Antibody Fv design against a Pedobacter LytTR family regulator

The surface covered by the starting antibody lay on a LytTR family transcriptional regulator from Pedobacter sp., and combined hydrophobic helix residues, charged strand residues and exposed loop backbone. The heavy chain (HC) met mainly the strands and nearby loops, while the light chain (LC) lay largely against the helices.

Target sequence, possibly one domain of the protein: MLFNKIYMNSIQLPGYANLTAIKLIVWLEGEANYTRVHYQDGTTTLVTKSLNHFEQYGHFVRVHRSIMVNSVYVHEFTSNKGRSGLLRLSTGTRVPVSRTHLPMVGSLFGVKQ

Starting Fv: VH: EVQLQQSGAELVKPGASVKLSCTASGFTFTNNFSHWVKQRPEQGLEWIGRIDLQDGRTKYDPKFQGKATITADTSSNSAYLQLSSLTSEDTAVYYCSRLGKTNYLAYWGQGTLVTVSA VL: DIQMTQSPSSLSASLGGKVTITCKASQDLLVMVAWYQHKPGKGPRLLIHYISELEPGIPSRFSGSGSGRDYSFSISNLEPEDIATYYCLQTLVLSTFGGGTKLEIK

Here is the predicted structure of the unmutated complex.
């Protein structure tokens, strides 16, 4: 798959006039046709676009059918023998990694020691 | 205001050990890592390792395994770097550093000079 | 883990000129690249993080760019205070400095 990603410091969230600094966004949660944006301060906003809208931005990594994480917050990746995985974020949030996303997430965030 | 205060300069003999300290103040969250960096003029900056302040787990660059031991004391908000079996190659300035809320080294101590001399 | 190959190891340029330093990573770093200035007797100074975001107080003559595994850092309109060694740093998995680039101004 060819990855043509946008690497910008700020984005305009769907339905909002002002720019949002991407570094303030910790992770994204899919809720049907909406995305809940989880911020560094623990607050959220709901935007009227699905997770697919956010695939274009290089900061975000899809780790579950309903979850994307901002890579700048990923502290550690652990896996359960290829069945499941867990990302620990710097905010303390723990995010599941689905089996179908394990190969890519492990190749990106895995520690080889 | 976040501050990292490091212990003072050390003059030590080859073969000895030294333990450096780094005390943090002003952090509002605990899910962080304490990092250590070696600075020599001719070899540049080298990342030594980190300790997870939540559970005490450490990771090291392979070049420093067996040389460096990183520990932390949450009650004093301090991290430590112990260097063993010192040689002249260990003469350097050592920095502690911490992440901000994202994964970049945002906060730095003032550095501690370690001089290994017979 | 992740290797960071920084080039050149040293360079010389004229006042008012422009220099460009590169880092190549052994894997995709997404946005997890920062650039530091280091002068003798001082601690490292963060200039740029997330590829291209300037730290507060850093002049706009410093810039960064890149994607994937290839990253660049530039200084335009060189001033005498820019004499230093510059480092890229990856923070995607643990941390790795590039080998550094010593900048001299002739």
């Amino acid at each position: 798959m060819l990855f043509n990603k946008i690497y910008m410091n700020s984005i305009q969230l769907p339905g909002y006039a002002n720019l949002t600094a991407i570094k303030l966004i910790v992770w994204l949660e899919g809720e049907a046709n909406y995305t809940r944006v989880h911020y560094q301060d623990g607050t959220t906003t709901l935007v009227t676009k699905s997770l697919n809208h956010f695939e274009q931005y290089g900061h975000f990594v899809r780790v579950h059918r309903s979850i994307m994480v901002n890579s700048v917050y990923v502290h550690e990746f652990t896996s359960n023998k290829g069945r499941s995985g867990l990302l620990r974020l710097s905010t303390g949030t723990r995010v599941p990694v689905s089996r179908t996303h394990l190969p890519m997430v492990g190749s990106l965030f895995g520690v080889k020691q | 205001e976040v501050q990292l205060q490091q212990s003072g300069a050390e003059l030590v003999k080859p073969g000895a050990s030294v333990k450096l300290s780094c005390t943090a103040s002003g952090f509002t969250f605990t899910n962080n890592f304490s990092h250590w960096v070696k600075q020599r003029p001719e070899q540049g900056l080298e990342w030594i390792g980190r300790i997870d302040l939540q559970d005490g787990r450490t990771k090291y660059d392979p070049k420093f395994q067996g040389k460096a031991t990183i520990t932390a004391d949450t009650s004093s908000n301090s991290a430590y770097l112990q260097l063993s079996s010192l040689t002249s190659e260990d003469t350097a300035v050592y920095y502690c550093s911490r992440l901000g809320k994202t994964n970049y080294l945002a906060y730095w101590g003032q550095g501690t000079l370690v001089t290994v001399s017979a | 883990d992740i290797q960071m190959t920084q080039s050149p190891s040293s360079l010389s340029a004229s006042l008012g000129g422009k220099v460009t330093i590169t880092c190549k990573a052994s894997q995709d770093l997404l946005v997890m690249v920062a650039w530091y200035q280091h002068k003798p007797g001082k601690g490292p100074r963060l200039l740029i993080h997330y590829i291209s975001e300037l730290e507060p107080g850093i002049p706009s003559r410093f810039s960064g760019s890149g994607s994937g595994r290839d990253y660049s850092f530039s200084i335009s309109n060189l001033e005498p205070e820019d004499i230093a060694t510059y480092y890229c740093l990856q923070t995607l998995v643990l941390s790795t400095f590039g080998g550094g680039t010593k900048l001299e101004i002739k």

Every structure here was modeled and every binding outcome predicted from the modeled interface, not measured. Numbering is sequential along each chain and follows no antibody scheme. In each round, a script applied one or two swaps to the working design, the best one so far, and the result was compared with it.

Round 1. HC Asn31 to Arg in CDR-H1 and HC Lys101 to Pro in CDR-H3 had a strongly negative predicted effect. Both original residues had hydrogen-bonded to target Ser90, and HC Lys101 had also rested against target Gln40. The variant could not be placed reliably on the target, so there were no new contacts to explain the result. The starting design was kept.

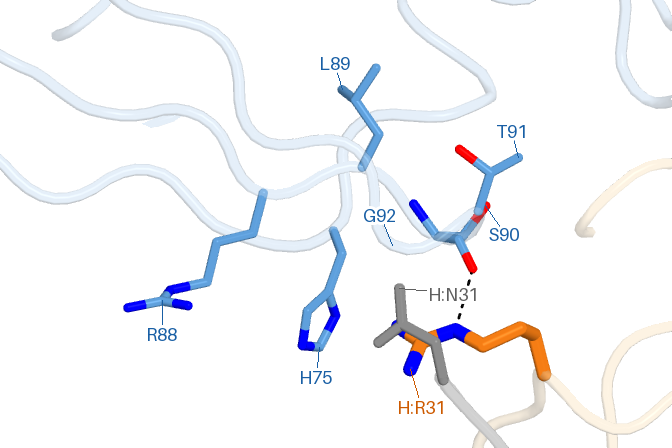
HC Asn31 to Arg near target Arg88, Ser90 and Thr91, with the old side chain gray, the new one orange and target residues blue. Dashes in these pictures mark polar contacts in a single prediction; the text counts only contacts that most of the models share.

Round 2. HC Asn31 to Arg was paired with LC Leu92 to Val in CDR-L3, and the predicted effect was negative. HC Arg31 gave up the bond to target Ser90 and found no stable partner. LC Val92 only grazed target Leu108 and Phe109, where leucine had packed. These losses may have outweighed gains elsewhere, including a salt bridge from HC Asp52 to target Arg94. Neither swap was kept.

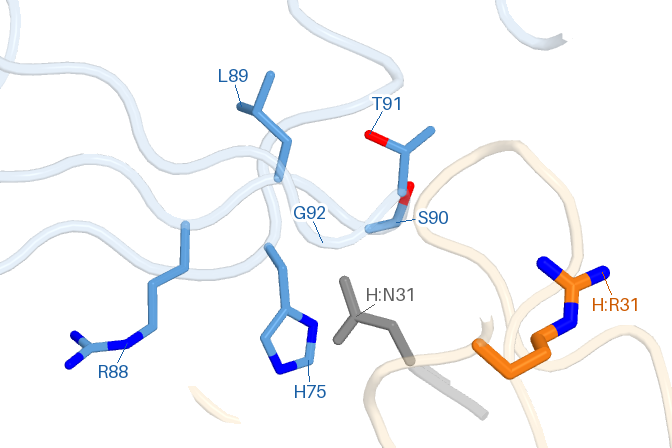
HC Asn31 to Arg beside target His75 and the stretch from Arg88 to Gly92.

Round 3. HC Asn31 to Arg with LC Asn32 replacing Met in CDR-L1 gave a positive predicted effect. HC Arg31 now hydrogen-bonded to the backbone of target Thr91 and lay against target Thr91 and Gly92. LC Asn32 preserved methionine's contact with target Val72 and added a hydrogen bond to target Ser71, suggesting that a small amide suited this partly polar spot. The backbone bond from HC Lys101 to target Ser90 was lost, while HC Lys59 gained a salt bridge to target Glu76. Neither swap was tested alone, and both entered the working design.

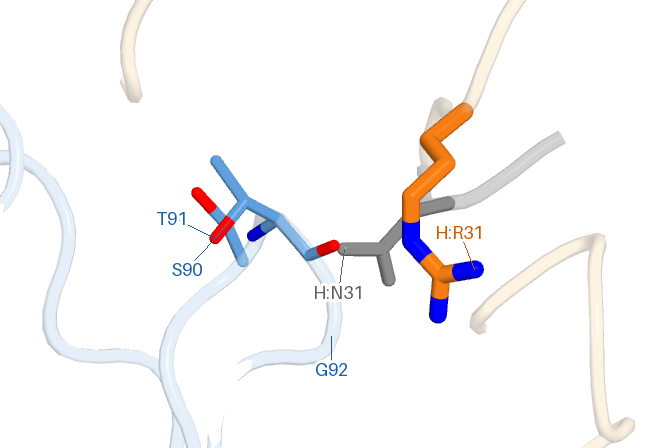
HC Asn31 to Arg near target Ser90, Thr91 and Gly92, with the old binder laid onto the new pose.

Round 4. For HC Tyr104 to Met in CDR-H3, the predicted effect was positive. Tyrosine had only brushed target Val72, and methionine held no lasting contact, so direct contacts did not explain the gain. Neighboring HC Asn103 began packing against target Tyr73, perhaps because removing the ring let the loop settle differently. The swap was carried forward.

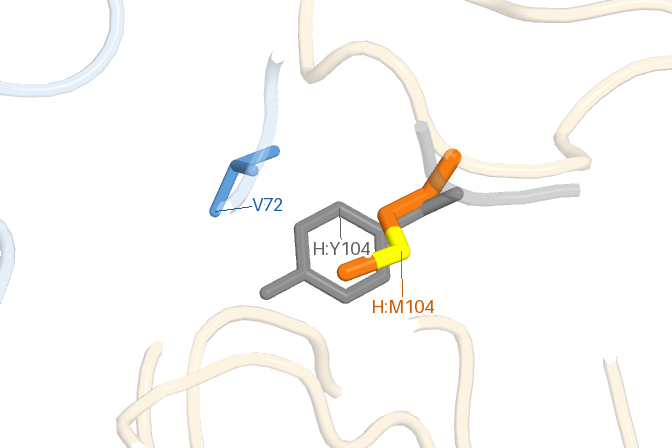
HC Tyr104 to Met beside target Val72.

Round 5. HC Lys101 to Pro, tried alone, was neutral in its predicted effect. Lysine's faint contact with target Gln40 gave way to a backbone hydrogen bond with the same residue. The long, charged side chain appeared dispensable, but the working design stayed as it was.

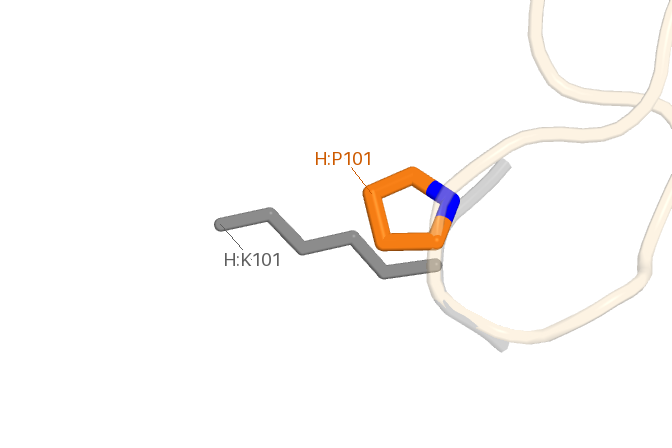
HC Lys101 to Pro, with no target residue close enough to draw.

Round 6. LC Leu30 to Thr and LC Val31 to Gly, both in CDR-L1, produced a strongly negative predicted effect. Leucine had made only glancing contacts, whereas LC Thr30 hydrogen-bonded to target Ser71 and packed against target Leu2 and Leu108. LC Gly31, however, lost nearly all of valine's packing against target Tyr7 and His59. Removing that side chain and loosening the backbone may have cost more than the new bonds supplied, although the swaps were not separated. Both were dropped.

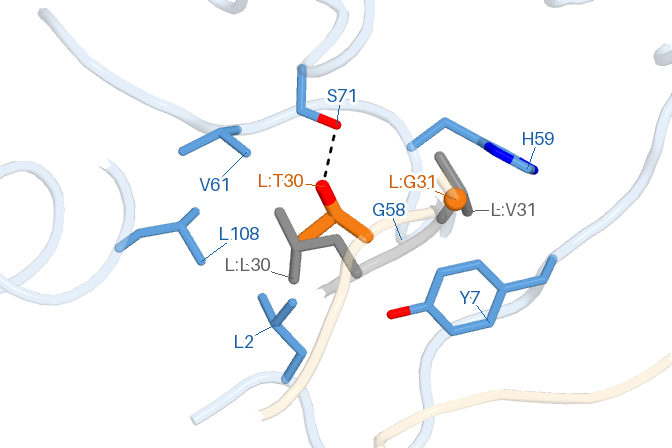
LC Leu30 to Thr and LC Val31 to Gly among target Tyr7, His59, Ser71 and Leu108.

Round 7. HC Thr102 to Val in CDR-H3 left the prediction essentially unchanged. Threonine had skimmed target Lys23 and Val72. Valine, similar in shape but without the hydroxyl, packed against target Lys23, which also gained a hydrogen bond from LC His49. These additions brought no clear advantage, and threonine stayed.

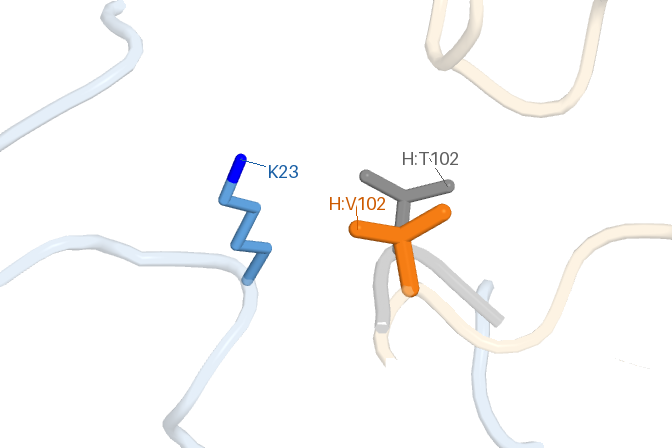
HC Thr102 to Val next to target Lys23.

Round 8. Combining HC Lys101 to Pro with HC Thr102 to Val had a neutral predicted effect. Proline, like lysine, scarcely reached target Gln40. Valine again met target Lys23, while HC Asn103 lost its packing against target Tyr73. Two individually neutral swaps thus remained neutral together, and neither was adopted.

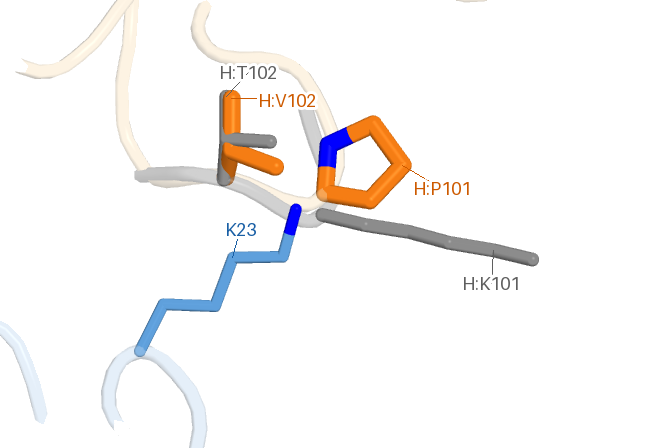
HC Lys101 to Pro and HC Thr102 to Val, shown with target Lys23.

Round 9. The predicted effect of LC Leu92 to Met was neutral. Leucine had been resting on target Phe109, and the longer, flexible methionine reached target Leu108 as well. LC Asn32 also gained a bond to the backbone of target Val72. Either hydrophobic side chain seemed adequate for this helix patch, and leucine was retained.

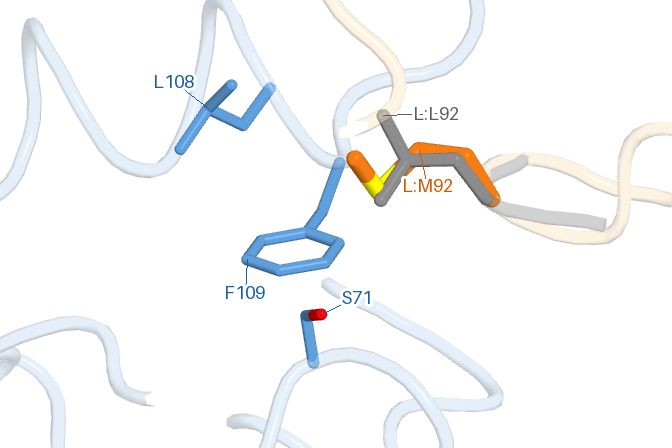
LC Leu92 to Met with target Ser71, Leu108 and Phe109.

Round 10. HC Leu99 to Ser and HC Lys101 to Pro, both in CDR-H3, had a positive predicted effect. Leucine had just reached target His75, and serine made no persistent contact. In place of lysine's marginal contact, HC Pro101 packed against target Gln40 and Tyr73 and made a backbone hydrogen bond to target Ser90. HC Thr102 settled against target Val72 and Tyr73 as HC Asn103 lost contacts there. Since proline alone had been neutral, the smaller HC Ser99 probably helped the loop reseat, alone or together with proline. Both swaps joined the working design, which now included the very pair that had fared so poorly in round 1.

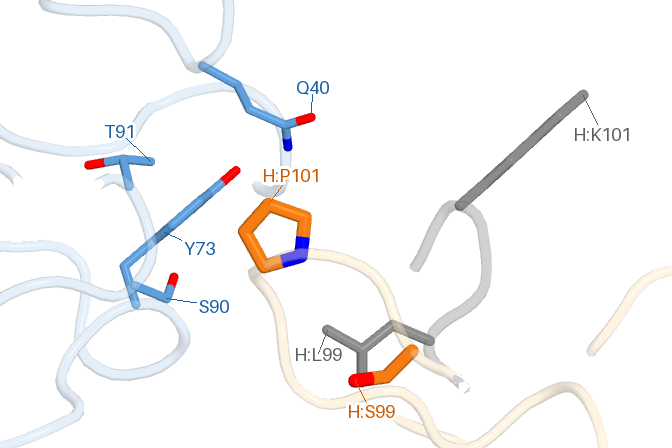
HC Leu99 to Ser and HC Lys101 to Pro near target Gln40, Tyr73 and Ser90, with the old binder laid onto the new pose.

Round 11. With HC Phe33 to Pro in CDR-H1 and HC Pro101 to Ser, the predicted effect was strongly negative. Phenylalanine had spanned target His75 and Ser90, but proline reached only the histidine. HC Ser101 lost the bond to target Ser90 and most of the packing against target Gln40 and Tyr73. HC Arg31 also lost its bonds to the target backbone. The pair seemed to loosen the hold on the whole loop around target Ser90, and was discarded.

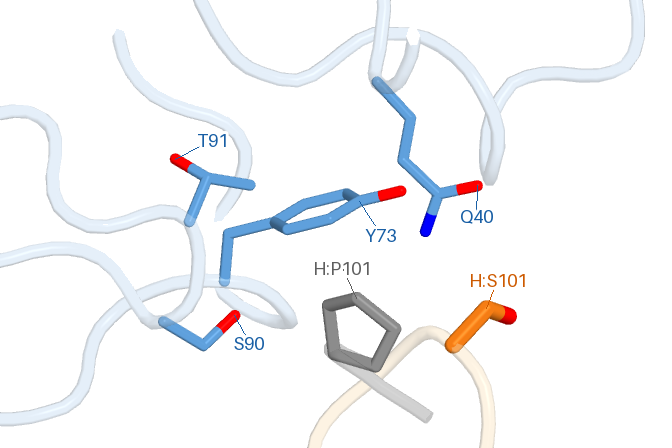
HC Pro101 to Ser among target Gln40, Tyr73, Ser90 and Thr91.

Round 12. HC Arg31 to Tyr and HC Phe33 to Leu were negative in their joint predicted effect. Tyrosine still lay against target Thr91 but lacked arginine's hydrogen bonds to the backbone of target Ser90 and Thr91. Leucine left target Ser90 and hardly met target His75, which also lost packing from HC Arg50. Thinner coverage of that histidine was a plausible cause, though not an isolated one. The working design was unchanged.

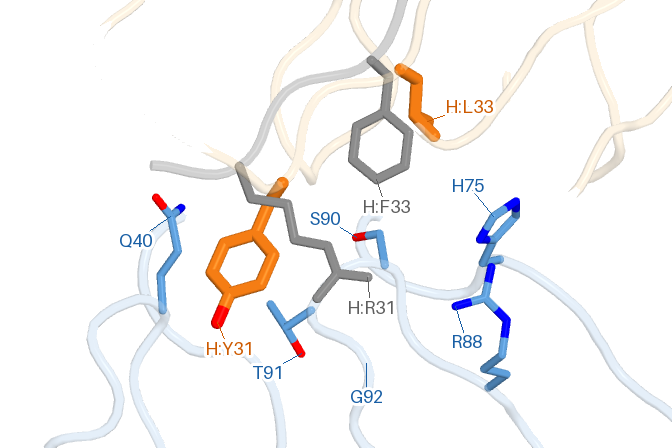
HC Arg31 to Tyr and HC Phe33 to Leu near target His75, Arg88, Ser90 and Thr91.

Round 13. HC Arg31 to Leu plus LC Tyr50 to Gln in CDR-L2 made no appreciable predicted difference. Leucine kept none of arginine's contacts, and glutamine held target Val72 but not target Lys23. Arginine's hydrogen bonds may have been partly offset by its closeness to the like-charged target Arg88, making it less important than its contacts implied. Neither swap was taken up.

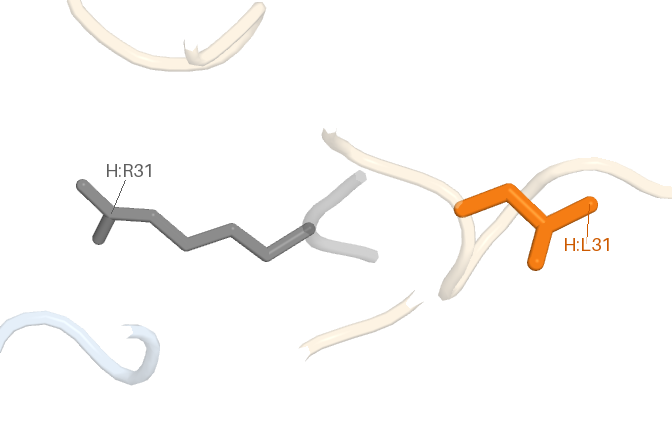
HC Arg31 to Leu, with the old binder laid onto the new pose and no target residue near enough to draw.

Round 14. HC Phe33 to Tyr and LC Val31 to Leu yielded a negative predicted effect. Tyrosine kept the ring contacts and added a hydrogen bond to the backbone of target Ser90, but HC Arg31 lost its own bond there. Leucine met target Tyr7 and His59 just as valine had, while LC Glu53 came away from target Asn9. The contacts did not clearly explain the decline, and both swaps were dropped.

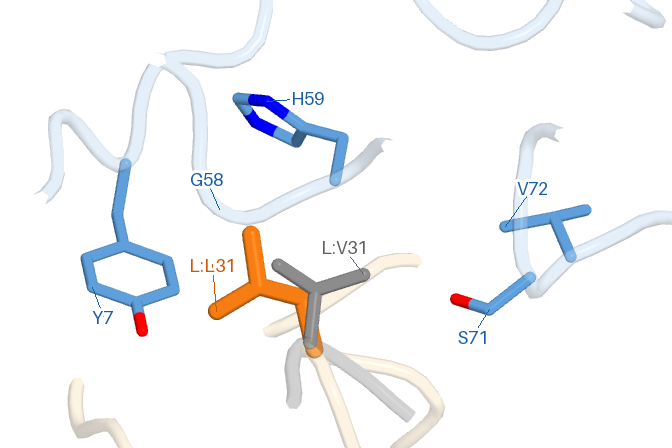
LC Val31 to Leu beside target Tyr7, His59 and Ser71.

Round 15. HC Pro101 to Gln had a neutral predicted effect. Glutamine retained the backbone bond to target Ser90 and the packing against target Tyr73, trading target Gln40 for contacts with target Ser90 and Thr91. This suggested that the proline ring itself was not essential if another residue filled the site. Proline remained in the working design.

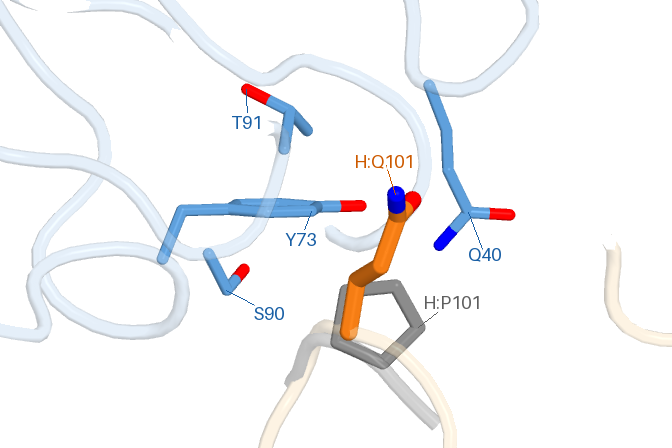
HC Pro101 to Gln with target Gln40, Tyr73, Ser90 and Thr91.

Round 16. When HC Thr102 to Ile accompanied LC Leu30 to Phe, the predicted effect was negative. Isoleucine added target Lys23 to threonine's contacts, and phenylalanine pressed against target Val61, Ser71 and Leu108, which leucine had only brushed. Elsewhere, HC Asp55 lost its salt bridge to target Arg88 and HC Asn103 its hydrogen bond to target His75. The extra bulk may have bought local packing at the expense of these polar links. The pair was not kept.

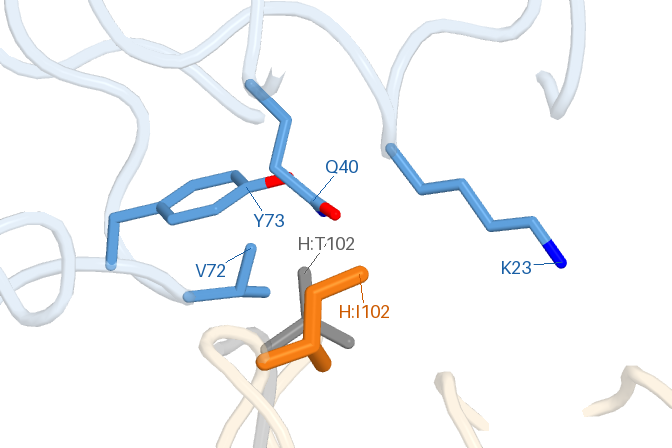
HC Thr102 to Ile near target Lys23, Val72 and Tyr73.

Round 17. HC Asp52 to Val in CDR-H2 and LC Glu53 to Leu in CDR-L2 had a large negative predicted effect. Neither residue at HC position 52 contacted the target consistently, and LC Leu53 only skimmed target Met8 and Asn9, where glutamate had packed against the asparagine. The binder shifted, losing contacts from HC Arg31 to target Thr91 and from HC Arg50 to target His75. One or both acidic residues may have supported the pose indirectly, and both were retained.

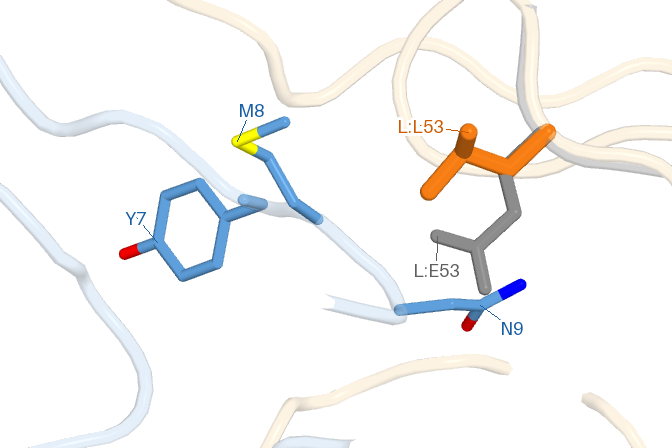
LC Glu53 to Leu near target Tyr7, Met8 and Asn9, with the old binder laid onto the new pose.

Round 18. For HC Phe33 to Tyr with LC Asn32 to His, the predicted effect was strongly negative. Tyrosine again added a bond to the backbone of target Ser90, and histidine preserved asparagine's contacts with target Ser71 and Val72. However, HC Pro101 parted from target Gln40 and LC Tyr50 from target Lys23. Larger side chains may have displaced their neighbors, but the contacts did not account for so large a drop. Neither swap was kept.

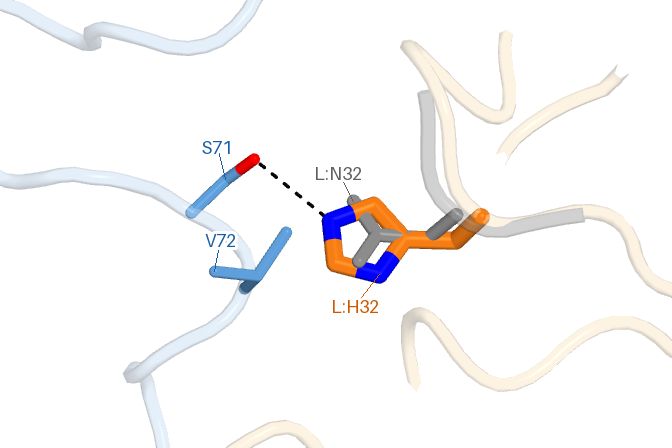
LC Asn32 to His beside target Ser71 and Val72.

The best design overall came from round 10 and was predicted to be far better than the start, with a confidently modeled interface. It carried HC Asn31 to Arg, HC Leu99 to Ser, HC Lys101 to Pro, HC Tyr104 to Met and LC Met32 to Asn.

Final Fv: VH: EVQLQQSGAELVKPGASVKLSCTASGFTFTRNFSHWVKQRPEQGLEWIGRIDLQDGRTKYDPKFQGKATITADTSSNSAYLQLSSLTSEDTAVYYCSRSGPTNMLAYWGQGTLVTVSA VL: DIQMTQSPSSLSASLGGKVTITCKASQDLLVNVAWYQHKPGKGPRLLIHYISELEPGIPSRFSGSGSGRDYSFSISNLEPEDIATYYCLQTLVLSTFGGGTKLEIK

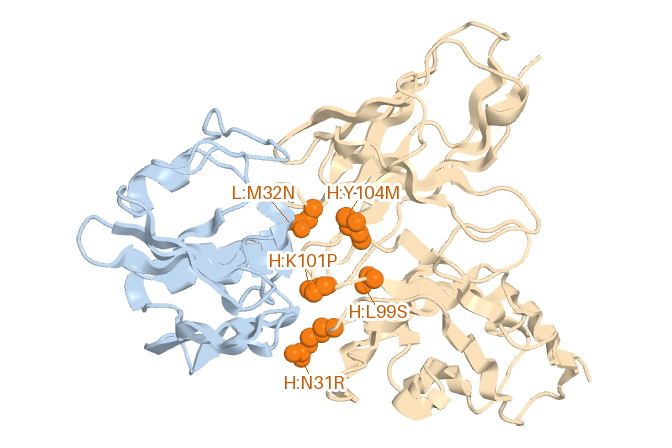
The whole final complex, with the target pale blue, the binder pale orange and side chains that differ from the start as orange spheres.

On the HC side, the predictions favored Phe33 across target His75 and Ser90. Every variant that replaced it did worse, although each carried a second swap. They favored proline or glutamine at HC position 101, packed against target Tyr73 and backbone-bonded to target Ser90, supported by a small HC Ser99 and by HC Met104 in place of tyrosine. Polar links completed this side: HC Arg50 and Asn103 to target His75, HC Asp55 to target Arg88, and HC Arg57 and Lys59 to target Glu76. HC Arg31 appeared replaceable.

On the LC side, the predictions favored a compact hydrogen-bonding Asn32 at target Ser71, Val31 against target Tyr7 and His59, and leucine or methionine at position 92 against target Phe109. On the evidence of paired swaps, the changes to avoid were glycine at LC position 31, added bulk at LC positions 30 to 32, and hydrophobic replacement of HC Asp52 and LC Glu53 together. Extra local contacts were often not enough, and the predictions favored side chains that fitted while leaving the hold on target His75 and the loop around target Ser90 intact.